The target was a STAS domain-containing protein from Geodermatophilus, possibly a single domain of it, with residues written here without a prefix: MLHTHDRALVATLDRSAGTIRVSGHLTSLGADLVRGTADQLRSDGHLRVTLDVRGVRAADDEGWAVLRELHRDFRRDGGELLIRG

The starting antibody Fv had heavy (H:) and light (L:) chains, each numbered sequentially: VH: DVQLQESGPSLVKPSQTLSLTCSVTGDSGSKFRISWIRKFPGNRLEYMGYVDYKGNSHYNPSLKSRISITRDTSKNQYYLDLNSVTTEDTATYYCANASGDYWGQGTLVTVSA VL: DIVLTQSPATLSVTPGNSVSLSCRASQSIYTNLHWYQQKSHESPRLLIKFASELLSGIPSRFSGSGSGTDFTLSINSVETEDFGMYFCQQVKGRIKTFGGGTKLEIK

This is the structural model for those sequences.
Amino acid sequence: MLHTHDRALVATLDRSAGTIRVSGHLTSLGADLVRGTADQLRSDGHLRVTLDVRGVRAADDEGWAVLRELHRDFRRDGGELLIRG
Amino acid sequence: DVQLQESGPSLVKPSQTLSLTCSVTGDSGSKFRISWIRKFPGNRLEYMGYVDYKGNSHYNPSLKSRISITRDTSKNQYYLDLNSVTTEDTATYYCANASGDYWGQGTLVTVSA
Amino acid sequence: DIVLTQSPATLSVTPGNSVSLSCRASQSIYTNLHWYQQKSHESPRLLIKFASELLSGIPSRFSGSGSGTDFTLSINSVETEDFGMYFCQQVKGRIKTFGGGTKLEIK
């Protein structure tokens, strides 16, 4: 009986391609990891960041809300967050 | 809707500093990545640099010792300073957002004695 | 340091014919390439983002293709309003350099 946040999202970053591949559980904590990683890629100059969520096994409303806000932030900054599901 | 507009002098003497302002209107909530681009006589475009959403500035290496790009978020204004200009800096100067879908009208700056 | 080479430098075409403009990158930029049109006394206009994605309001006769190092802007059945300069821009790195441009002019 593990808490789901103890099995939080694992992210793999391909800096050259601007891709974040994630697996595990998309909670608010997991989504905050994605936000930090995506912000790092924006700081590196990427206008488009691809977020591959095909490895996500479970998600909650708070996790999705973080990703929606991140998507909006990218659009406002003149970039894109592409979600590959 | 979002509008960008450049302002500043149209004539600058050699060895002086060229100072331009980009004013952004129509979007009160966002921190744009604002780039400065110039077009030389002969239709060549040069990306000069930008200030990012965190306020850090990044410059084309060809201009690094001479260029400063800054911002004032309270005024939603972005600034370009180019030091020690020569006649080779004569160009039309633009500001643009990161995606390139919003550009100012451009301002011609002539560097002449 | 990413260099974009556009060819040809000038392309003369009779309206109604189709053309292709080339942009080559010195290293892979994946699909991180934008295409702009610039007419005399106007600001650059973004036509295509990320190699192939046509912006809203741009006529469907414009299209883009390519990835990696070789990119093409195609204009099917050129119209008189299409004449002007065309620039590619790489958007992979922090310093988002432009190609040297292709002038599209009436034959």

The structures and binding effects described here may be plausible, but all were computed and none was measured.

## Variant 1

H:D52→N with L:R94→K left predicted affinity about the same. In CDR-L3, L:R94 had hydrogen-bonded to the backbone of target S43 and formed a salt bridge with D44, whereas lysine only lay against D44. L:K96 also lost its contact with L47, and H:52 made no lasting contact as either residue. The starting design remained the running best.

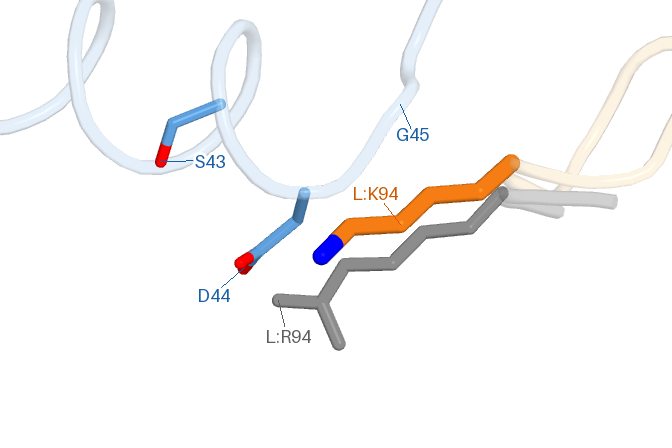
L:R94→K beside S43, D44 and G45, with the old side chain gray, the new one orange and target residues blue. In every panel, a dashed line is a polar contact in that particular model; the text goes by what most predictions agree on, which may be fewer bonds.

## Variant 2

H:S99→G with L:Y30→N was predicted to strengthen binding. In CDR-H3, the serine had only grazed G78, but glycine formed a backbone-to-backbone hydrogen bond with D77. In CDR-L1, asparagine gave up the tyrosine's packing against S16 and A17.

Elsewhere, H:F32 settled against R76, while H:R33 and H:Y50 bonded to the backbones of R42 and S43, respectively. Glycine's flexibility may have let the heavy chain sit closer, though neither mutation was tested alone. Both were carried forward in the new running best.

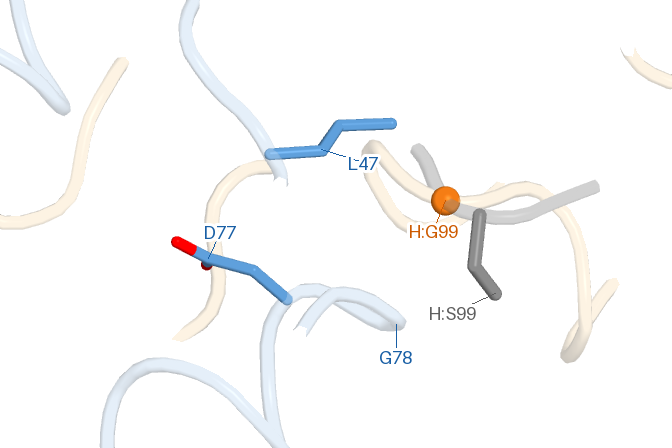
H:S99→G near L47, D77 and G78.

## Variant 3

Predicted affinity barely moved with L:G93→F and L:R94→K. The glycine had brushed D44 and G45, and the phenylalanine found no steady partner, so its ring added no lasting packing. Lysine again kept only the packing against D44, while H:S30 gained contact with R76. Neither mutation was kept.

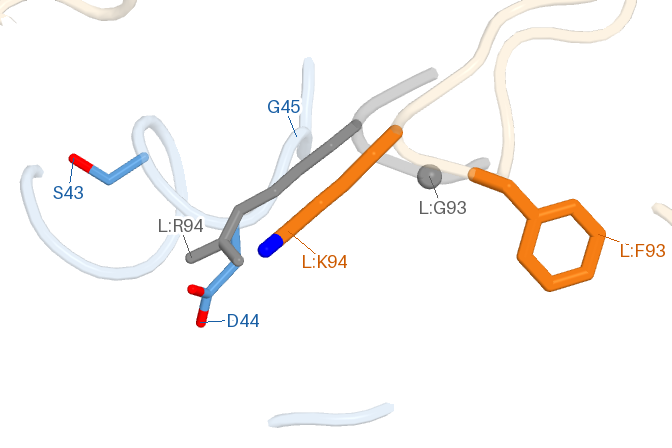
L:G93→F and L:R94→K near S43, D44 and G45.

## Variant 4

Pairing H:N97→R with L:R94→K made little difference to predicted affinity. H:N97 had hydrogen-bonded to the R76 backbone; arginine instead lay against D77 and G78, without forming a salt bridge. L:K94 lacked its predecessor's polar bonds.

The backbone bond to D77 passed from H:G99 to H:R33, and L:K49 paired with E80 but came close to the like-charged R48. Gains and losses may have cancelled, and the running best stood.

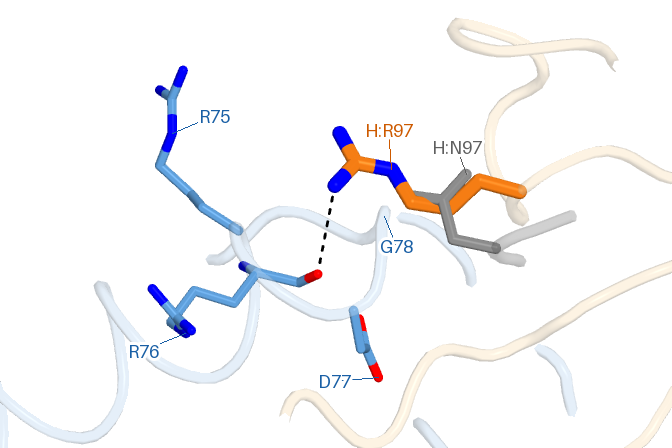
H:N97→R alongside R75, R76, D77 and G78.

## Variant 5

On its own, L:R94→K left predicted binding essentially unchanged. The S43 hydrogen bond and D44 salt bridge disappeared, packing on D44 persisted, and H:Y53 gained a bond to the D39 backbone. Arginine's forked tip can bridge more partners than lysine's single amine, but those extra bonds seemed dispensable here. The running best retained arginine.

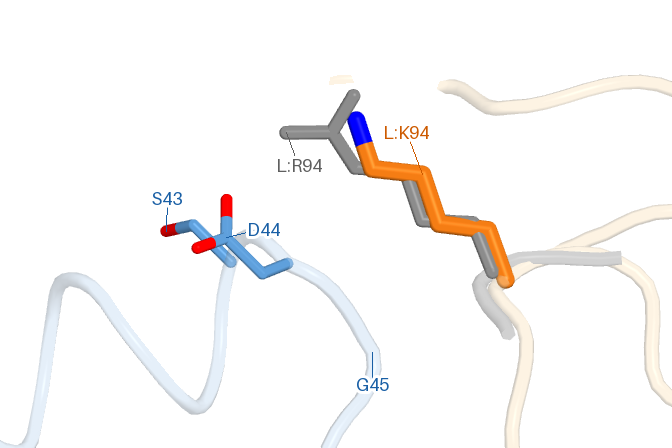
L:R94→K next to S43, D44 and G45.

## Variant 6

Predicted affinity was lower with L:R94→K and L:K96→Q. In CDR-L3, L:K96 had rested against L47 and hydrogen-bonded to the G45 backbone, while glutamine scarcely reached L47. H:R33 also lost its D77 salt bridge and its bonds to the R42 and H46 backbones.

L:K94 behaved as it had alone, when it was neutral, so position 96 was the likely cause. Lysine suits such a spot because its hydrocarbon stem can lie on a leucine while its amine reaches a backbone carbonyl. The pair was discarded.

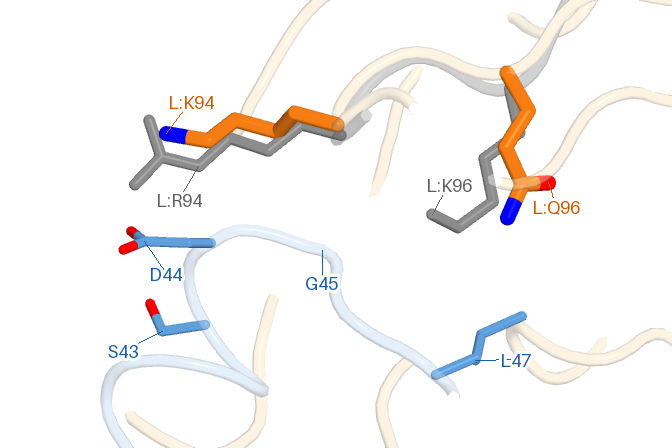
L:R94→K and L:K96→Q with S43, D44, G45 and L47.

## Variant 7

H:D101→N had no appreciable effect on predicted affinity. This CDR-H3 aspartate had only skimmed G78, and asparagine skimmed D77 and G78. H:Y53 and L:T31 gained hydrogen bonds to the D39 backbone and R48, respectively, while H:F32 and H:N97 let go of R76. Charge at this peripheral position appeared to matter little, and the mutation was dropped.

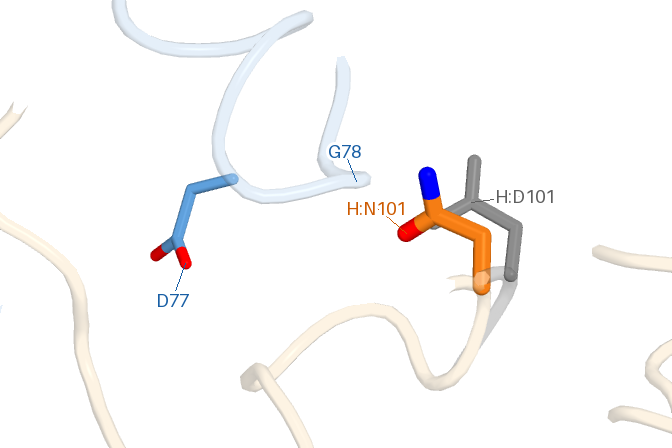
H:D101→N near D77 and G78.

## Variant 8

Together, L:R94→K and L:K96→N were predicted to weaken binding. L:K94 still touched D44, but the asparagine at 96 held neither G45 nor L47, probably because it was too short. H:R33 again lost its bonds to H46 and D77, and a new bond from L:K49 to the G78 backbone evidently did not compensate. The running best was unchanged.

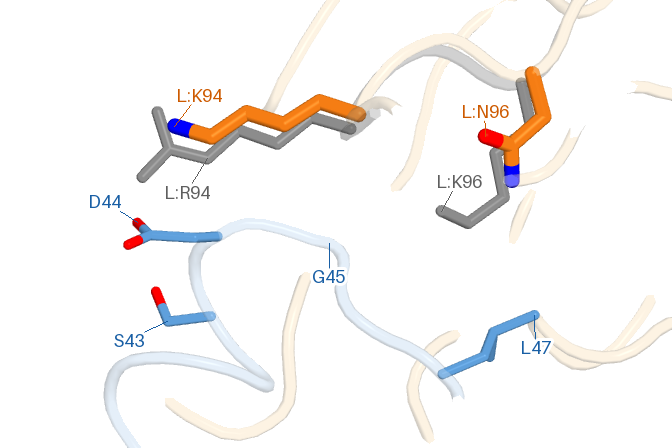
L:R94→K and L:K96→N with S43, D44, G45 and L47.

## Variant 9

L:V91→A with L:R94→Y gave lower predicted affinity. The valine had packed against L47, which the smaller alanine no longer did, and L:F50 lost touch with L47 too. Tyrosine lay against D44 without arginine's polar bonds. H:S30 and H:N97 lost hydrogen bonds to R76, although H:K31 gained a salt bridge with D73.

Uncovering the hydrophobic L47 was a plausible cause, but the tyrosine could also have contributed. Both mutations were set aside.

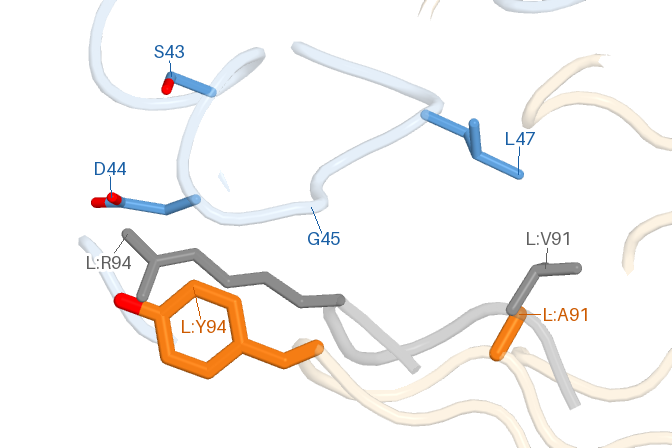
L:V91→A and L:R94→Y near S43, D44, G45 and L47.

## Variant 10

Predicted affinity fell when L:R94→K was combined with L:K96→T. L:K94 showed its usual contact with D44, while the short, branched threonine reached neither G45 nor L47. The surrounding changes resembled those of variant 8, with an H:S30 bond to R76 lost as well. This supported a need for reach at L:96, and the running best stayed in place.

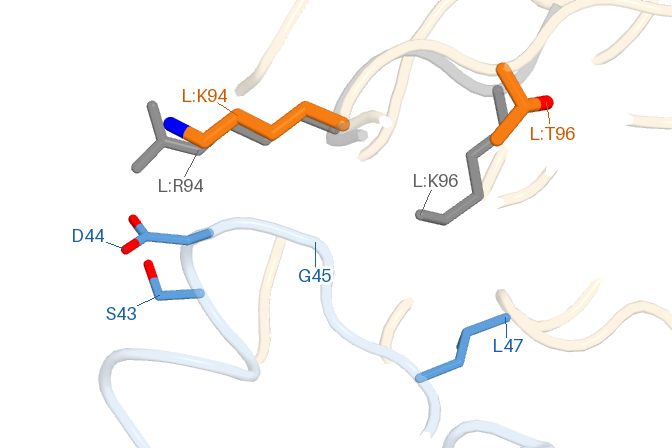
L:R94→K and L:K96→T with S43, D44, G45 and L47.

## Variant 11

L:F50→V with L:R94→S was predicted to weaken binding greatly. In CDR-L2, the ring of L:F50 had covered L47 and R48, and L:R94 had engaged S43 and D44. The variant could not be placed on the target with confidence, so its new contacts were unknown. Shrinking both side chains may have removed support at two separate points, but the blame could not be divided. Neither was adopted.

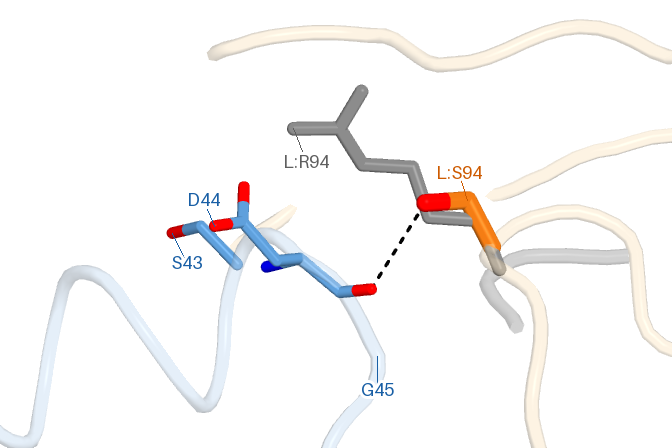
L:R94→S near S43, D44 and G45.

## Variant 12

Predicted affinity was much lower with H:A98→L and L:K96→D. In CDR-H3, the alanine had lightly touched L47 and D77, and leucine packed properly against L47. Aspartate, however, lost both of the lysine's contacts, and the bonds from H:S30 to R76 and from H:R33 to H46 also went.

A short acidic side chain is a poor partner for a backbone carbonyl or a leucine. Given the earlier results at L:96, the aspartate was the stronger suspect, and the leucine's own effect stayed unknown. The variant was rejected.

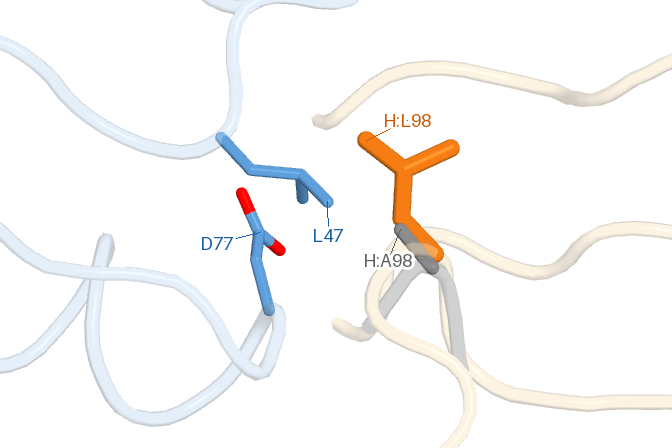
H:A98→L between L47 and D77.

## Variant 13

H:N97→L with L:K96→R lowered predicted affinity. Leucine could not reproduce the asparagine's hydrogen bond to the R76 backbone, and only grazed R76 and G78. Arginine preserved the G45 bond but not the packing on L47. H:S30 and H:F32 also came away from R76.

Positive charge at L:96 was therefore not enough in this pairing, although either mutation could have caused the decline. The running best was still variant 2.

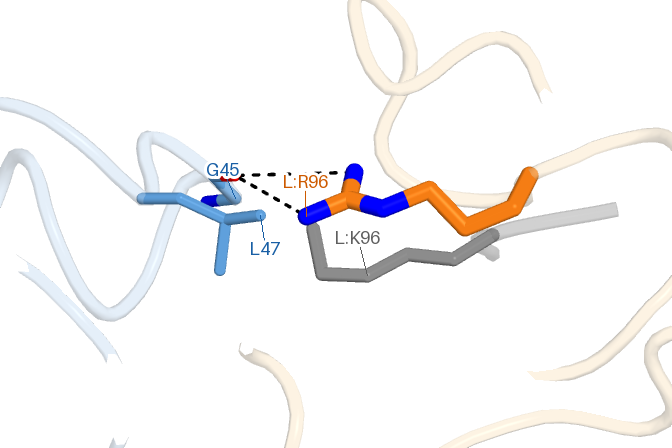
L:K96→R next to G45 and L47.

## Variant 14

Predicted affinity was higher with H:R33→Y alone. This CDR-H1 arginine had formed a salt bridge with D77, bonded to the R42 and H46 backbones, and packed against R42 and D77. Tyrosine lay against R42 and S43, hydrogen-bonded to the S43 backbone, and used its own backbone to bond to D77.

H:F32 and H:N97 gained contacts with D77 and H:K31 with R42, while bonds to R76 and the packing of H:Y53 on R42 were lost. A neutral ring probably suited R42 better than a second positive charge did, and D77 remained well held without the salt bridge. This became the running best.

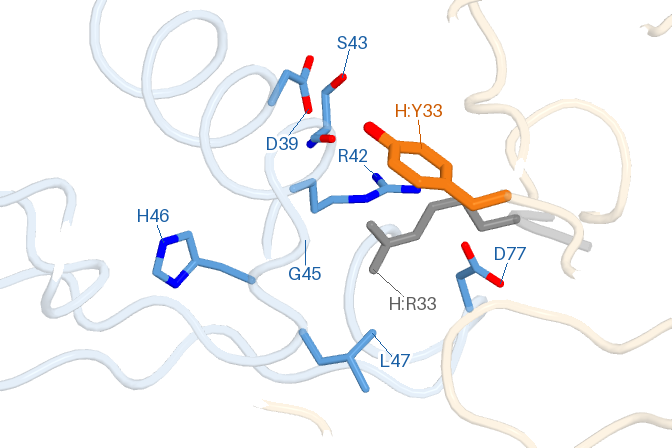
H:R33→Y among D39, R42, S43, G45, H46, L47 and D77.

## Variant 15

With L:G93→N, predicted affinity held steady. Both residues made only glancing contact with G45. As with the earlier phenylalanine, a side chain here seemed to find little to engage, and glycine was retained.

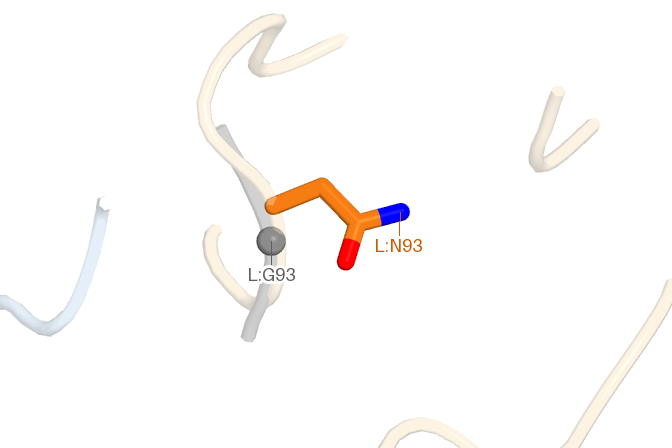
L:G93→N, with no target residue close enough to be drawn.

## Variant 16

The combination of H:Y53→H and H:A98→F was predicted to strengthen binding. Phenylalanine kept the alanine's backbone bond to D77 and added packing against R42, G45 and L47. In CDR-H2, histidine gave up the tyrosine's hydrogen bond to D39 and only brushed D39 and R42.

H:Y50, H:H58 and L:R94 gained bonds to the backbones of G45, S43 and D44, respectively. The phenylalanine plausibly filled space that alanine had left empty, though its effect was not isolated. Both mutations joined the running best.

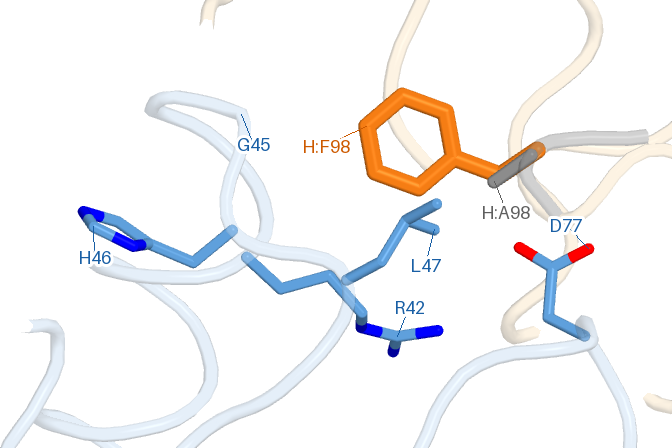
H:A98→F among R42, G45, H46, L47 and D77.

## Variant 17

H:G29→P with H:Y50→H resulted in lower predicted affinity. Proline added packing on R76 where the CDR-H1 glycine had made no lasting contact. In CDR-H2, H:Y50 had bonded to the S43 and G45 backbones, and the shorter histidine reached neither.

H:D52 and H:H58 also lost contacts with S43, and H:N97 lost a bond to D77. Losing the tyrosine's hydroxyl may have loosened this network, though proline's rigidity could also have played a part. Neither mutation was carried forward.

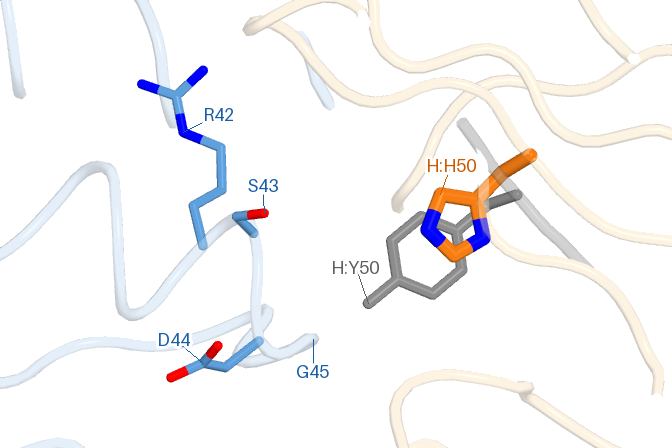
H:Y50→H near R42, S43, D44 and G45.

## What the predictions favored

Variant 16 was the best design overall, with a confidently modelled interface and much higher predicted affinity than the start. It carried H:R33→Y, H:Y53→H, H:A98→F, H:S99→G and L:Y30→N.

Its sequence was: VH: DVQLQESGPSLVKPSQTLSLTCSVTGDSGSKFYISWIRKFPGNRLEYMGYVDHKGNSHYNPSLKSRISITRDTSKNQYYLDLNSVTTEDTATYYCANFGGDYWGQGTLVTVSA VL: DIVLTQSPATLSVTPGNSVSLSCRASQSINTNLHWYQQKSHESPRLLIKFASELLSGIPSRFSGSGSGTDFTLSINSVETEDFGMYFCQQVKGRIKTFGGGTKLEIK

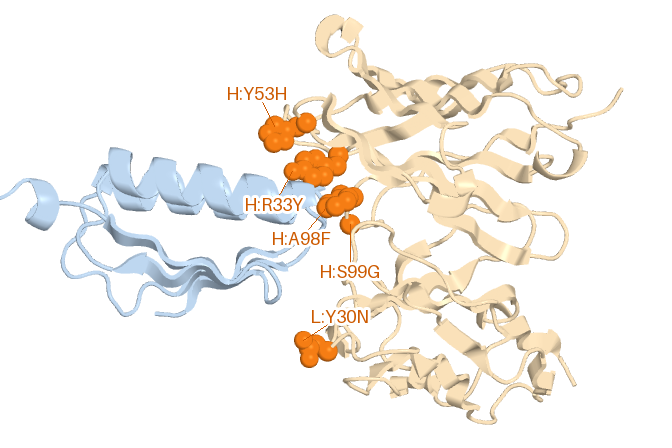
The whole final complex, with the target pale blue, the binder pale orange and the side chains that differ from the start as orange spheres.

The predictions favored a binder that covered target L47 and followed the backbone from R42 to G45. Aromatic rings at H:33 and H:98 lay against R42, while H:F98, L:F50, L:V91 and the stem of L:K96 surrounded L47. H:Y33, H:Y50 and L:K96 had the reach to hydrogen-bond to the backbone at S43 or G45. D77 was held by H:N97 and by the backbones of H:Y33, H:F98 and H:G99.

Salt bridges joined H:K31 to D39 and D73, L:E53 to R48, and L:R94 to D44, although the last could be lost at little predicted cost. L:93 and H:101 tolerated the changes tried.

The clearest thing to avoid was replacing L:K96, especially with a shorter or acidic residue. Smaller side chains at L:50, L:91 and H:50, and leucine at H:97, also appeared in variants with lower predicted affinity, though always alongside a second mutation.